# Side-chain swaps in a minibinder for an OB-fold protein

The target is an OB-fold nucleic acid binding domain-containing protein from Actinomycetota, and the binder is a 71-residue miniprotein. All structures and binding effects described here come from computation rather than experiment.

Target sequence: MGIRNMVKGLKTPVDELDRQRVQGRFEPHREGRVALSECPLRQKVEVIGEVSRMRVVPRAGCPSLEIVVSDGSGEATAVFHGRRRIKGIGPGQAIALCGVARQSNGRMVFLNPAYTLLA

Starting binder sequence: SELEKRLAEKKEEYAYISKRLGEMIDSYNEFKKNGWPLADGQSEDDLKNIRTVRANLLKVLGQIKELEAQL

Computed backbone of the complex, before any changes:
Amino acid sequence: MGIRNMVKGLKTPVDELDRQRVQGRFEPHREGRVALSECPLRQKVEVIGEVSRMRVVPRAGCPSLEIVVSDGSGEATAVFHGRRRIKGIGPGQAIALCGVARQSNGRMVFLNPAYTLLA
Amino acid sequence: SELEKRLAEKKEEYAYISKRLGEMIDSYNEFKKNGWPLADGQSEDDLKNIRTVRANLLKVLGQIKELEAQL
Repeated sequence: MGIRNMVKGLKTPVDELDRQRVQGRFEPHREGRVALSECPLRQKVEVIGEVSRMRVVPRAGCPSLEIVVSDGSGEATAVFHGRRRIKGIGPGQAIALCGVARQSNGRMVFLNPAYTLLA
Repeated sequence: SELEKRLAEKKEEYAYISKRLGEMIDSYNEFKKNGWPLADGQSEDDLKNIRTVRANLLKVLGQIKELEAQL
């Protein structure tokens, strides 16, 4: 078995390698921002991460766009009511969210947060 | 009755949209109050979406009134 083949058990190591990649992407840029694993509820915070997945909740009259953001330490979901897409937002996009986190159904949620797109 | 069932379903739709609209307005007002940084164009997009959802809510309200007139 070659030492170069450190990716043993591709399902589990691949998820951990991706987590480490994401963590490395955002750890140097943490200044003034809160790690998602340490994000307090009910107070204004700024968090950063990359969009890991997104979906539209189709509901007549008010669809909602859900965007999951990860920084390698944790996840948060940004929910934007009344729209199905936002220009420039897709999987892999680096994004900063500013808002107040709440717990909803076992997940951390930012409702209609302020956002900026990062390089 | 079938008419009463349809009315109840429309009232649930109204409540859903009304709640989401309130959340959108609250978030927008929080941005203005706190001066939080926004992406270029986010303020205009948020207002546009608020107007759209409000229009949909008023449409559902009209449908409710039409159904109530048939009872």

The binder meets the target with two helices and the loop between them. Helix 1 runs from the target's Arg59–Cys62 loop, past His81, to Leu111–Ala114. The connecting loop lays Trp36 against the target's Lys44, Cys98 and Gly99, and pairs its backbone with target Tyr115. Helix 2 returns past the target's Arg83 to Gly61.

Each mutant is made from the running best, initially this starting design, and compared with it.

## 1. Asn34Ala

The binder's Asn34, late in helix 1, only grazes the target's Lys44. Should the binder carry Asn34Ala, its affinity is predicted to rise.

Alanine also just brushes Lys44, while binder Ile17 gains contact with target Cys62. Alanine's preference for helices may help, but the local contacts offer no clear explanation. This mutant becomes the running best.

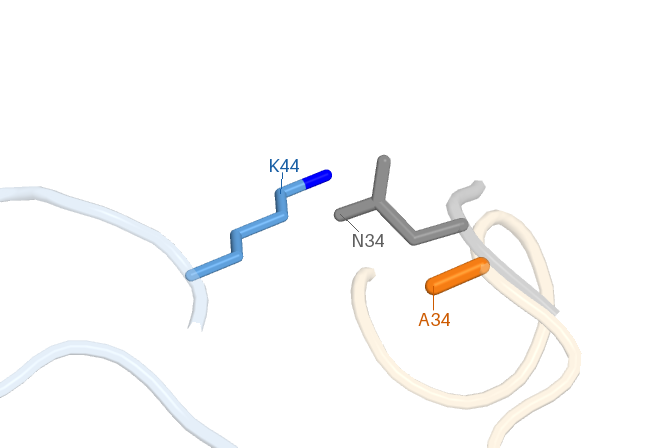
Asn34Ala beside target Lys44, with the old side chain gray, the new one orange and target residues blue. These views use one predicted model apiece and draw its polar contacts as dashes; a bond that most other predictions lack is treated as absent in the text.

## 2. Ala39Arg

In the binder's loop, Ala39 rests on target Tyr115 and shares a backbone-to-backbone hydrogen bond with it. The Ala39Arg form is predicted to grip the target much less tightly.

Arginine touches Tyr115 and Leu117, but the backbone bond disappears, as does binder Trp36's contact with target Ala114. Accommodating the long side chain probably shifts the loop. The swap is dropped.

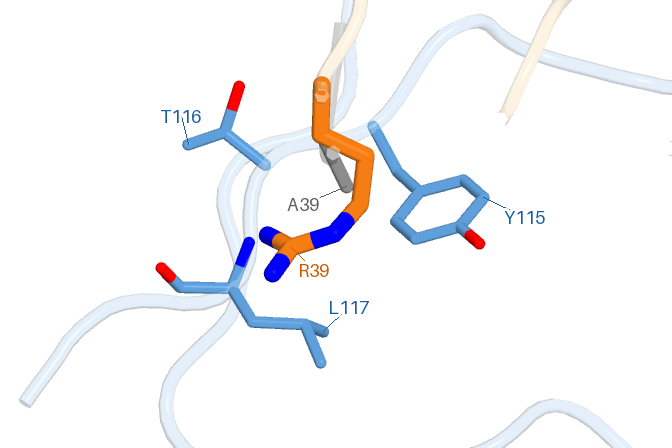
Ala39Arg with target Tyr115, Thr116 and Leu117.

## 3. Asn56His

Asn56, on binder helix 2, lies against target Gly61 and hydrogen-bonds to its backbone. In the presence of Asn56His, modelled binding appears diminished.

Histidine keeps the contact without the hydrogen bond, and binder Ile17 loses hold of Gly61 and Cys62. Glycine offers only backbone to bond with, and the ring seems poorly shaped to reach it. Asn56 stays.

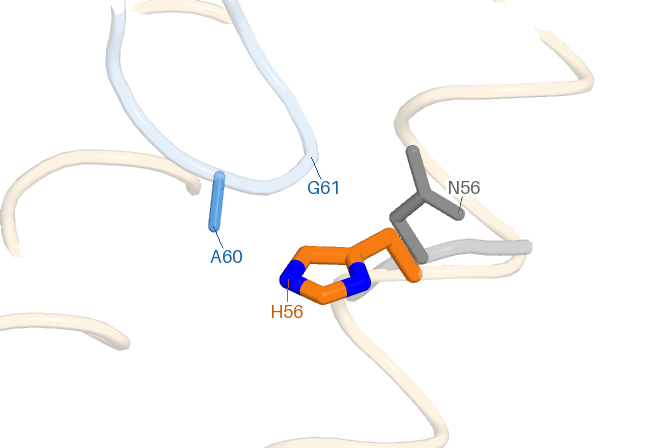
Asn56His near target Ala60 and Gly61.

## 4. Arg20Gln

Arg20, on binder helix 1, leans on the target's Cys62 and His81. What is modelled here is Arg20Gln, and it appears to leave binding about the same.

Glutamine preserves both contacts and adds a hydrogen bond to His81. Arginine's charge thus seems dispensable, and the new bond may merely replace one with water. The running best is unchanged.

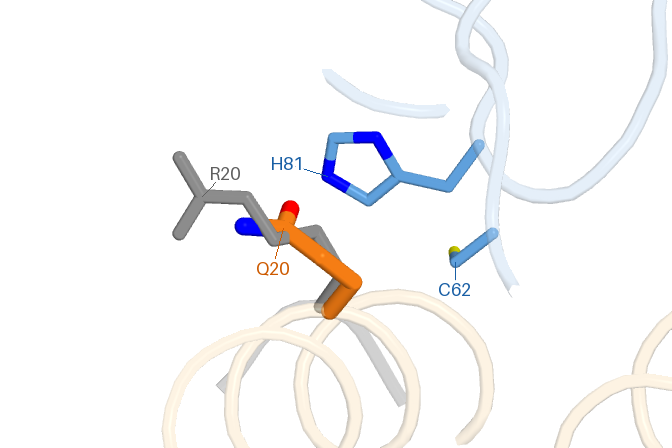
Arg20Gln with target Cys62 and His81.

## 5. Asp46Thr

The binder's Asp46, on helix 2, forms a salt bridge with target Arg83. The Asp46Thr variant is a weaker predicted binder than the running best.

Threonine finds no lasting partner. Binder Ile17 also parts from target Cys62, and binder Phe31 from target Pro113. Losing the charge pair plausibly loosens the wider interface, and Asp46 is retained.

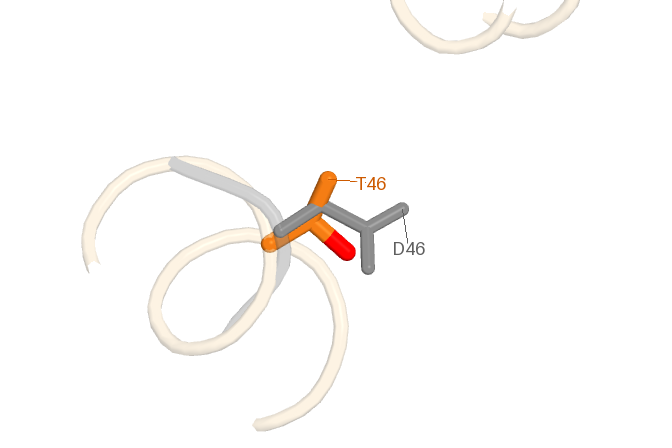
Asp46Thr, with the old binder laid onto the new pose and no target residue near enough to draw.

## 6. Val53Glu

Val53, on binder helix 2, sits against target Cys62. The Val53Glu variant probably binds far less strongly, according to the prediction.

No reliable bound arrangement emerges, so new contacts cannot be read. A likely cause is the cost of pushing a polar, charged group into a small nonpolar contact. The swap is discarded.

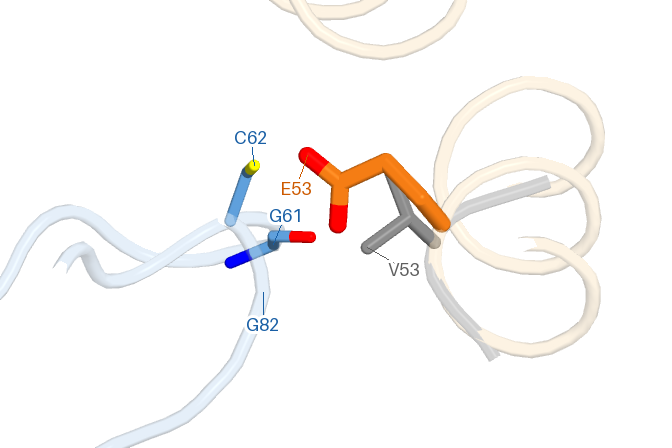
Val53Glu laid onto the earlier pose, near target Gly61, Cys62 and Gly82.

## 7. Tyr16His + Glu30Gln

On binder helix 1, Tyr16 lies against target Arg59, and Glu30 makes a salt bridge with target Lys44. Should the binder carry Tyr16His + Glu30Gln, its computed affinity falls sharply.

The mutant cannot be placed on the target with confidence. Histidine offers arginine a smaller ring, and glutamine removes the charge that attracts lysine. Either or both could be responsible, and neither is kept.

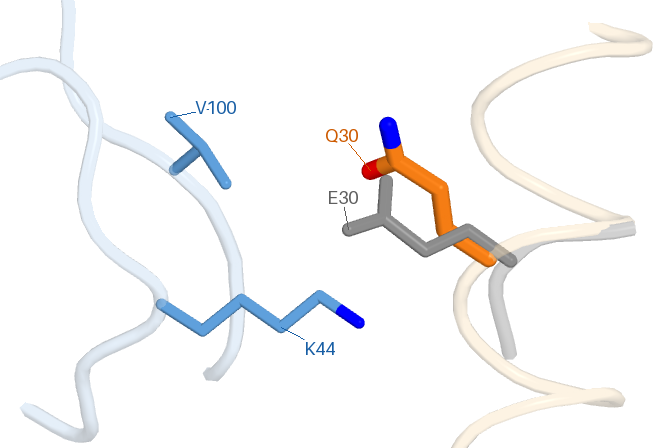
Glu30Gln laid onto the earlier pose, near target Lys44 and Val100.

## 8. Glu23Lys

Glu23, midway along binder helix 1, hydrogen-bonds to target His81 and touches Leu111. The Glu23Lys form is expected to grip the target far less tightly.

Its position on the target becomes uncertain. Lysine cannot accept a hydrogen bond as glutamate can, and it brings positive charge to an already basic surface, either of which could hurt. Glu23 remains.

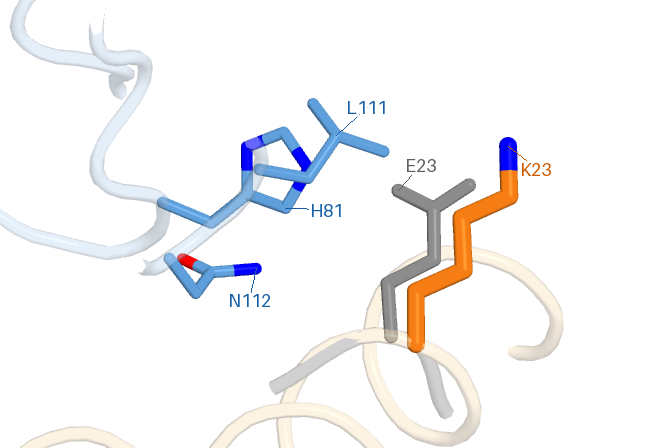
Glu23Lys laid onto the earlier pose, near target His81, Leu111 and Asn112.

## 9. Glu23Leu

The same glutamate, between target His81 and Leu111, now gives way to a nonpolar residue. In the presence of Glu23Leu, predicted binding appears greatly diminished.

Again no trustworthy complex forms. Leucine adds no positive charge, so repulsion alone cannot explain both mutants. Their shared loss, the carboxylate that bonds to His81, is the likelier cause. The running best stands.

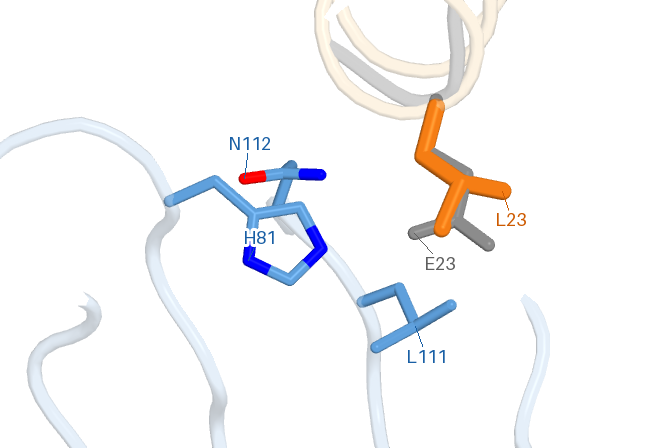
Glu23Leu laid onto the earlier pose, beside target His81, Leu111 and Asn112.

## 10. Val53Thr

This swap exchanges a methyl group for a hydroxyl in binder Val53, the residue against target Cys62. Val53Thr, when modelled, appears to impair binding severely.

The binder has no dependable placement. Threonine is nearly valine's shape, so this result and Val53Glu together suggest that the spot needs nonpolar character. Valine is kept.

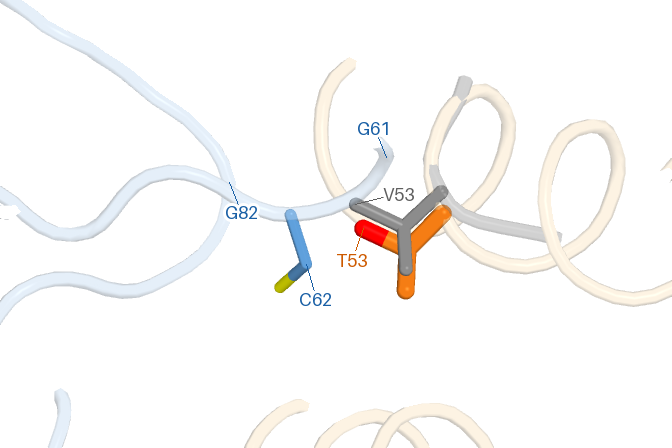
Val53Thr laid onto the earlier pose, beside target Gly61, Cys62 and Gly82.

## 11. Asn49Asp

Asn49, about a helical turn from Asp46 on the binder, rests against target Arg83. The Asn49Asp variant is predicted to be a much weaker binder than the running best.

Aspartate keeps that contact and even forms a salt bridge with Arg83, while binder Ile17 loses target Cys62. The contacts hardly explain such a drop, though crowding a second negative charge near Asp46 may be costly. The swap is set aside.

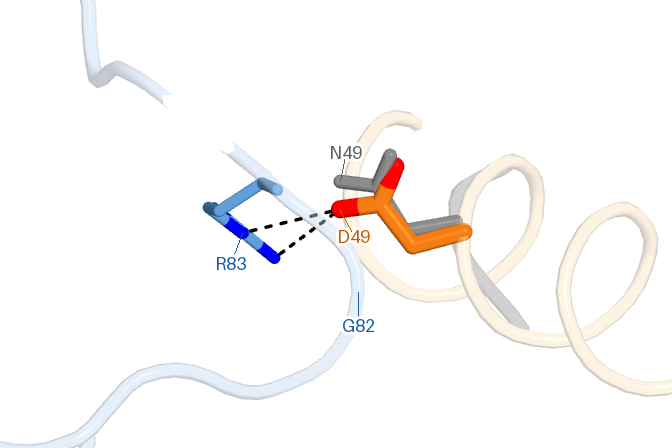
Asn49Asp with target Gly82 and Arg83.

## 12. Ser27Met + Pro37Ala

Ser27, on binder helix 1, hydrogen-bonds to the backbone of target Leu111 and touches Asn112. Pro37, in the binder's loop, skims target Ala114, Tyr115 and Thr116. The Ser27Met + Pro37Ala variant probably binds less strongly, going by the model.

Methionine retains only the Asn112 contact, and alanine merely grazes Ala114. Binder residues Ile17, Glu23 and Trp36 lose target Cys62, Leu111 and Ala114, respectively. The missing hydroxyl or a floppier loop could be to blame, and both swaps are dropped.

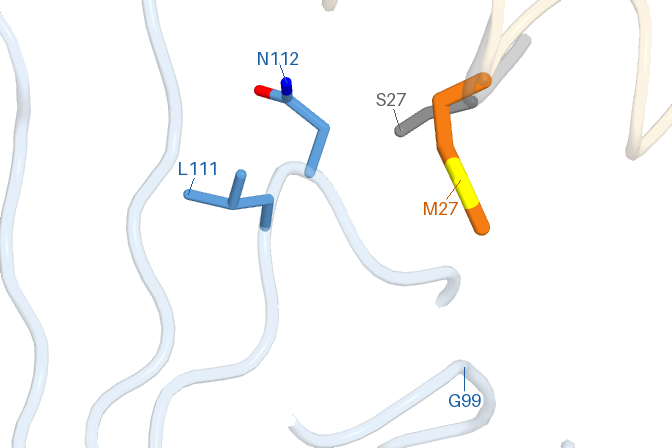
Ser27Met near target Gly99, Leu111 and Asn112.

## 13. Asn49Leu

Binder Asn49, which lies on target Arg83, now becomes nonpolar. Should the binder carry Asn49Leu, its affinity is expected to hold roughly steady.

Leucine lies on Arg83 too. Considered alongside Asn49Asp, this suggests that the position needs an uncharged surface more than a particular polar group. The running best keeps asparagine.

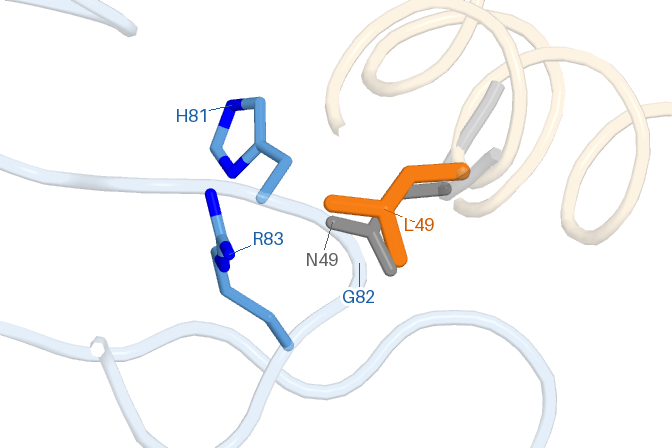
Asn49Leu with target His81, Gly82 and Arg83.

## 14. Phe31Asn

Phe31, on binder helix 1, covers the target's Pro113 and Ala114. The Phe31Asn form is predicted to grip the target more tightly.

Asparagine gives up Pro113, keeps Ala114 and hydrogen-bonds to the backbone of target Asn112. Binder Ser27 also gains a hydrogen bond to Asn112. This stretch of exposed backbone seems better served by a small neutral amide than by an aromatic ring. The running best now carries Phe31Asn + Asn34Ala.

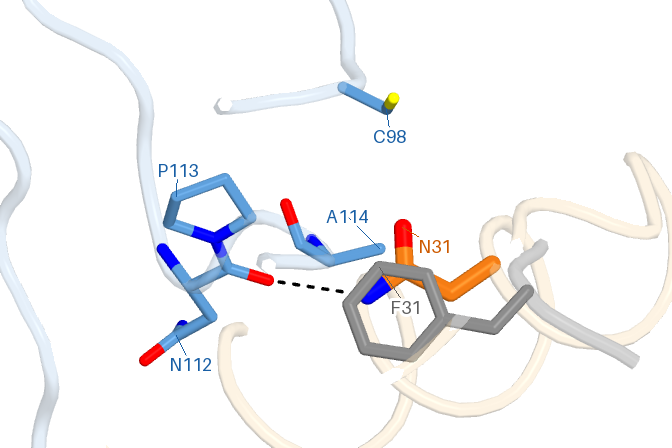
Phe31Asn with target Cys98, Asn112, Pro113 and Ala114.

## 15. Gln42Leu

Gln42, early in binder helix 2, hydrogen-bonds to the backbones of target Pro113 and Tyr115 and lies against Tyr115. In the presence of Gln42Leu, computed binding appears sharply diminished.

Leucine cannot form those bonds and only brushes Ala114. Binder Asp40 comes to touch Tyr115, but Ala39's backbone bond to it and Asn49's contact with target Arg83 are lost. Glutamine probably holds this region in register, and it stays.

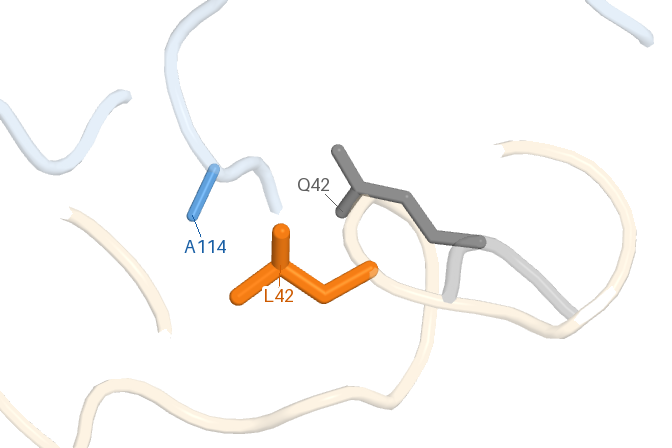
Gln42Leu near target Ala114, with the old binder laid onto the new pose.

## 16. Asn56Gln

Binder Asn56, bonded to the backbone of target Gly61, is lengthened by one methylene group. The modelled swap, Asn56Gln, appears to impair binding greatly.

Glutamine touches Gly61 without the hydrogen bond, and binder Met24 loses contact with target Gly82. Histidine misses the same bond, so asparagine's exact reach seems to matter. The swap is not kept.

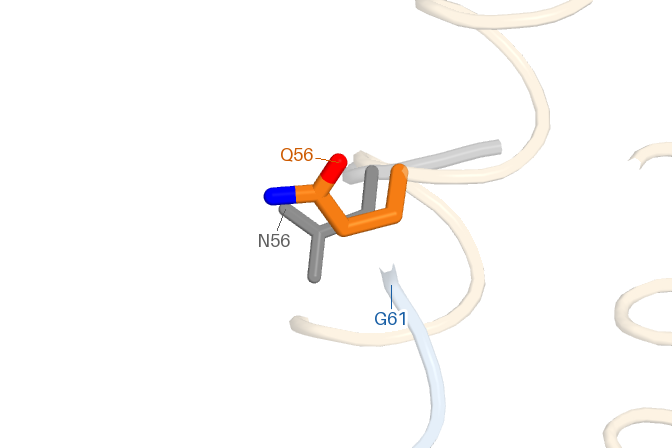
Asn56Gln beside target Gly61.

## 17. Tyr16Trp + Asn31Asp

Binder Tyr16 rests on target Arg59, while binder Asn31 bonds to the backbone of target Asn112 and touches Ala114. The Tyr16Trp + Asn31Asp variant is a far weaker predicted binder than the running best.

No convincing docked position is found. Tryptophan may be too bulky, and aspartate cannot donate a side-chain hydrogen bond as asparagine does. Their effects cannot be separated, and neither is carried forward.

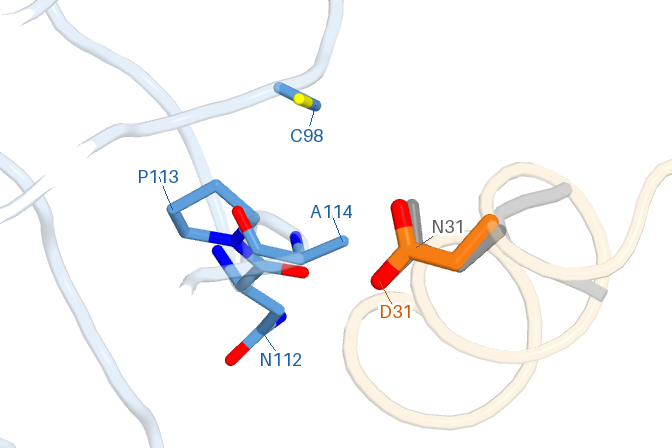
Asn31Asp laid onto the earlier pose, near target Cys98, Asn112, Pro113 and Ala114.

## 18. Asp46Ala

Binder Asp46, the salt-bridge partner of target Arg83, is trimmed to a methyl group. The Asp46Ala variant probably binds much less strongly, by this prediction.

Alanine makes no persistent contact. Binder Met24 leaves target Gly82, and binder Ala39 loses both its packing and its backbone bond with target Tyr115. As with threonine, removing the charge seems to unsettle distant contacts. Asp46 stays.

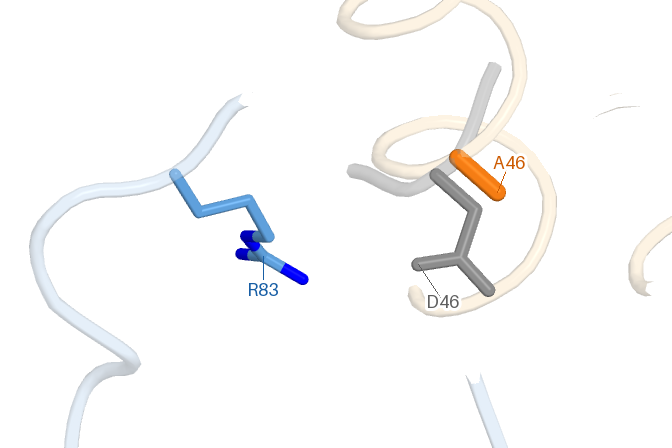
Asp46Ala with target Arg83.

## 19. Arg20Ala + Ala34Asn

On binder helix 1, Arg20 touches target Cys62 and His81, and Ala34 grazes target Lys44. Should the binder carry Arg20Ala + Ala34Asn, its affinity is predicted to rise.

Ala20 touches only His81, and the restored Asn34 now packs against Lys44 and hydrogen-bonds to it. Binder Met24 loses target Gly82, and binder Ser27 its bond to target Asn112. Less bulk at position 20 may help, or Asn34 may sit better now that Phe31 is gone, but neither swap can take sole credit. This mutant becomes the running best.

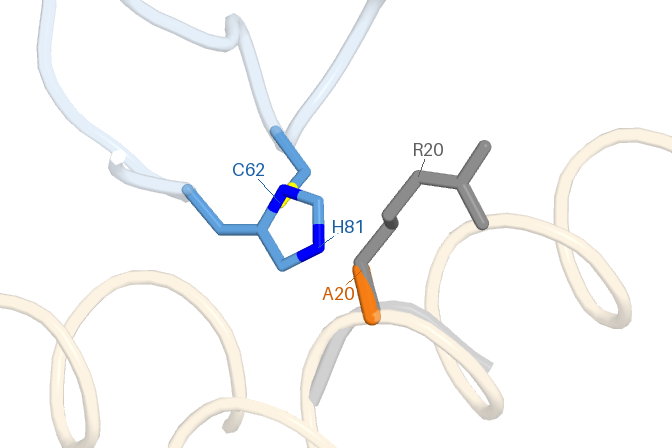
Arg20Ala with target Cys62 and His81.

## The best design and what the target wants

The best design overall carries Arg20Ala + Phe31Asn, with position 34 back at its original asparagine. It is predicted to bind far better than the start, with a confidently modelled interface.

Final binder sequence: SELEKRLAEKKEEYAYISKALGEMIDSYNENKKNGWPLADGQSEDDLKNIRTVRANLLKVLGQIKELEAQL

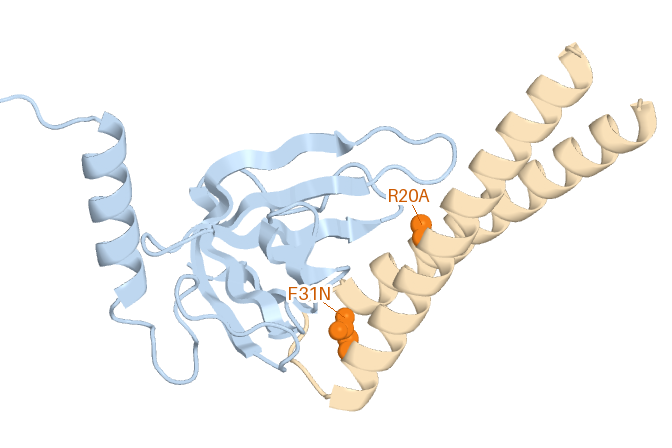
The final complex, with the target pale blue, the binder pale orange and side chains that differ from the start as orange spheres.

The predictions favor well-placed hydrogen bonds to the target's exposed backbone: from binder Asn31 to Asn112, Gln42 to Pro113 and Tyr115, and Asn56 to Gly61. A small residue at binder position 39 appears to preserve the backbone pairing with Tyr115. They also favor acidic side chains at binder positions 23 and 46, facing target His81 and Arg83, and a compact nonpolar one at 53, against Cys62.

Binder position 20 needs no arginine, 49 accepts asparagine or leucine, and the preference at 34 may depend on its neighbors. Tyr16, Ser27, Glu30 and Pro37 change only in pairs, and Trp36 is untested, so keeping them is prudent but their individual worth is unresolved.

The predictions disfavor polarity at binder position 53, negative charge at 49, a long side chain at 39, a larger one at 56, and loss of the polar groups at 23, 42 or 46. An extra salt bridge or hydrogen bond does not by itself improve predicted binding.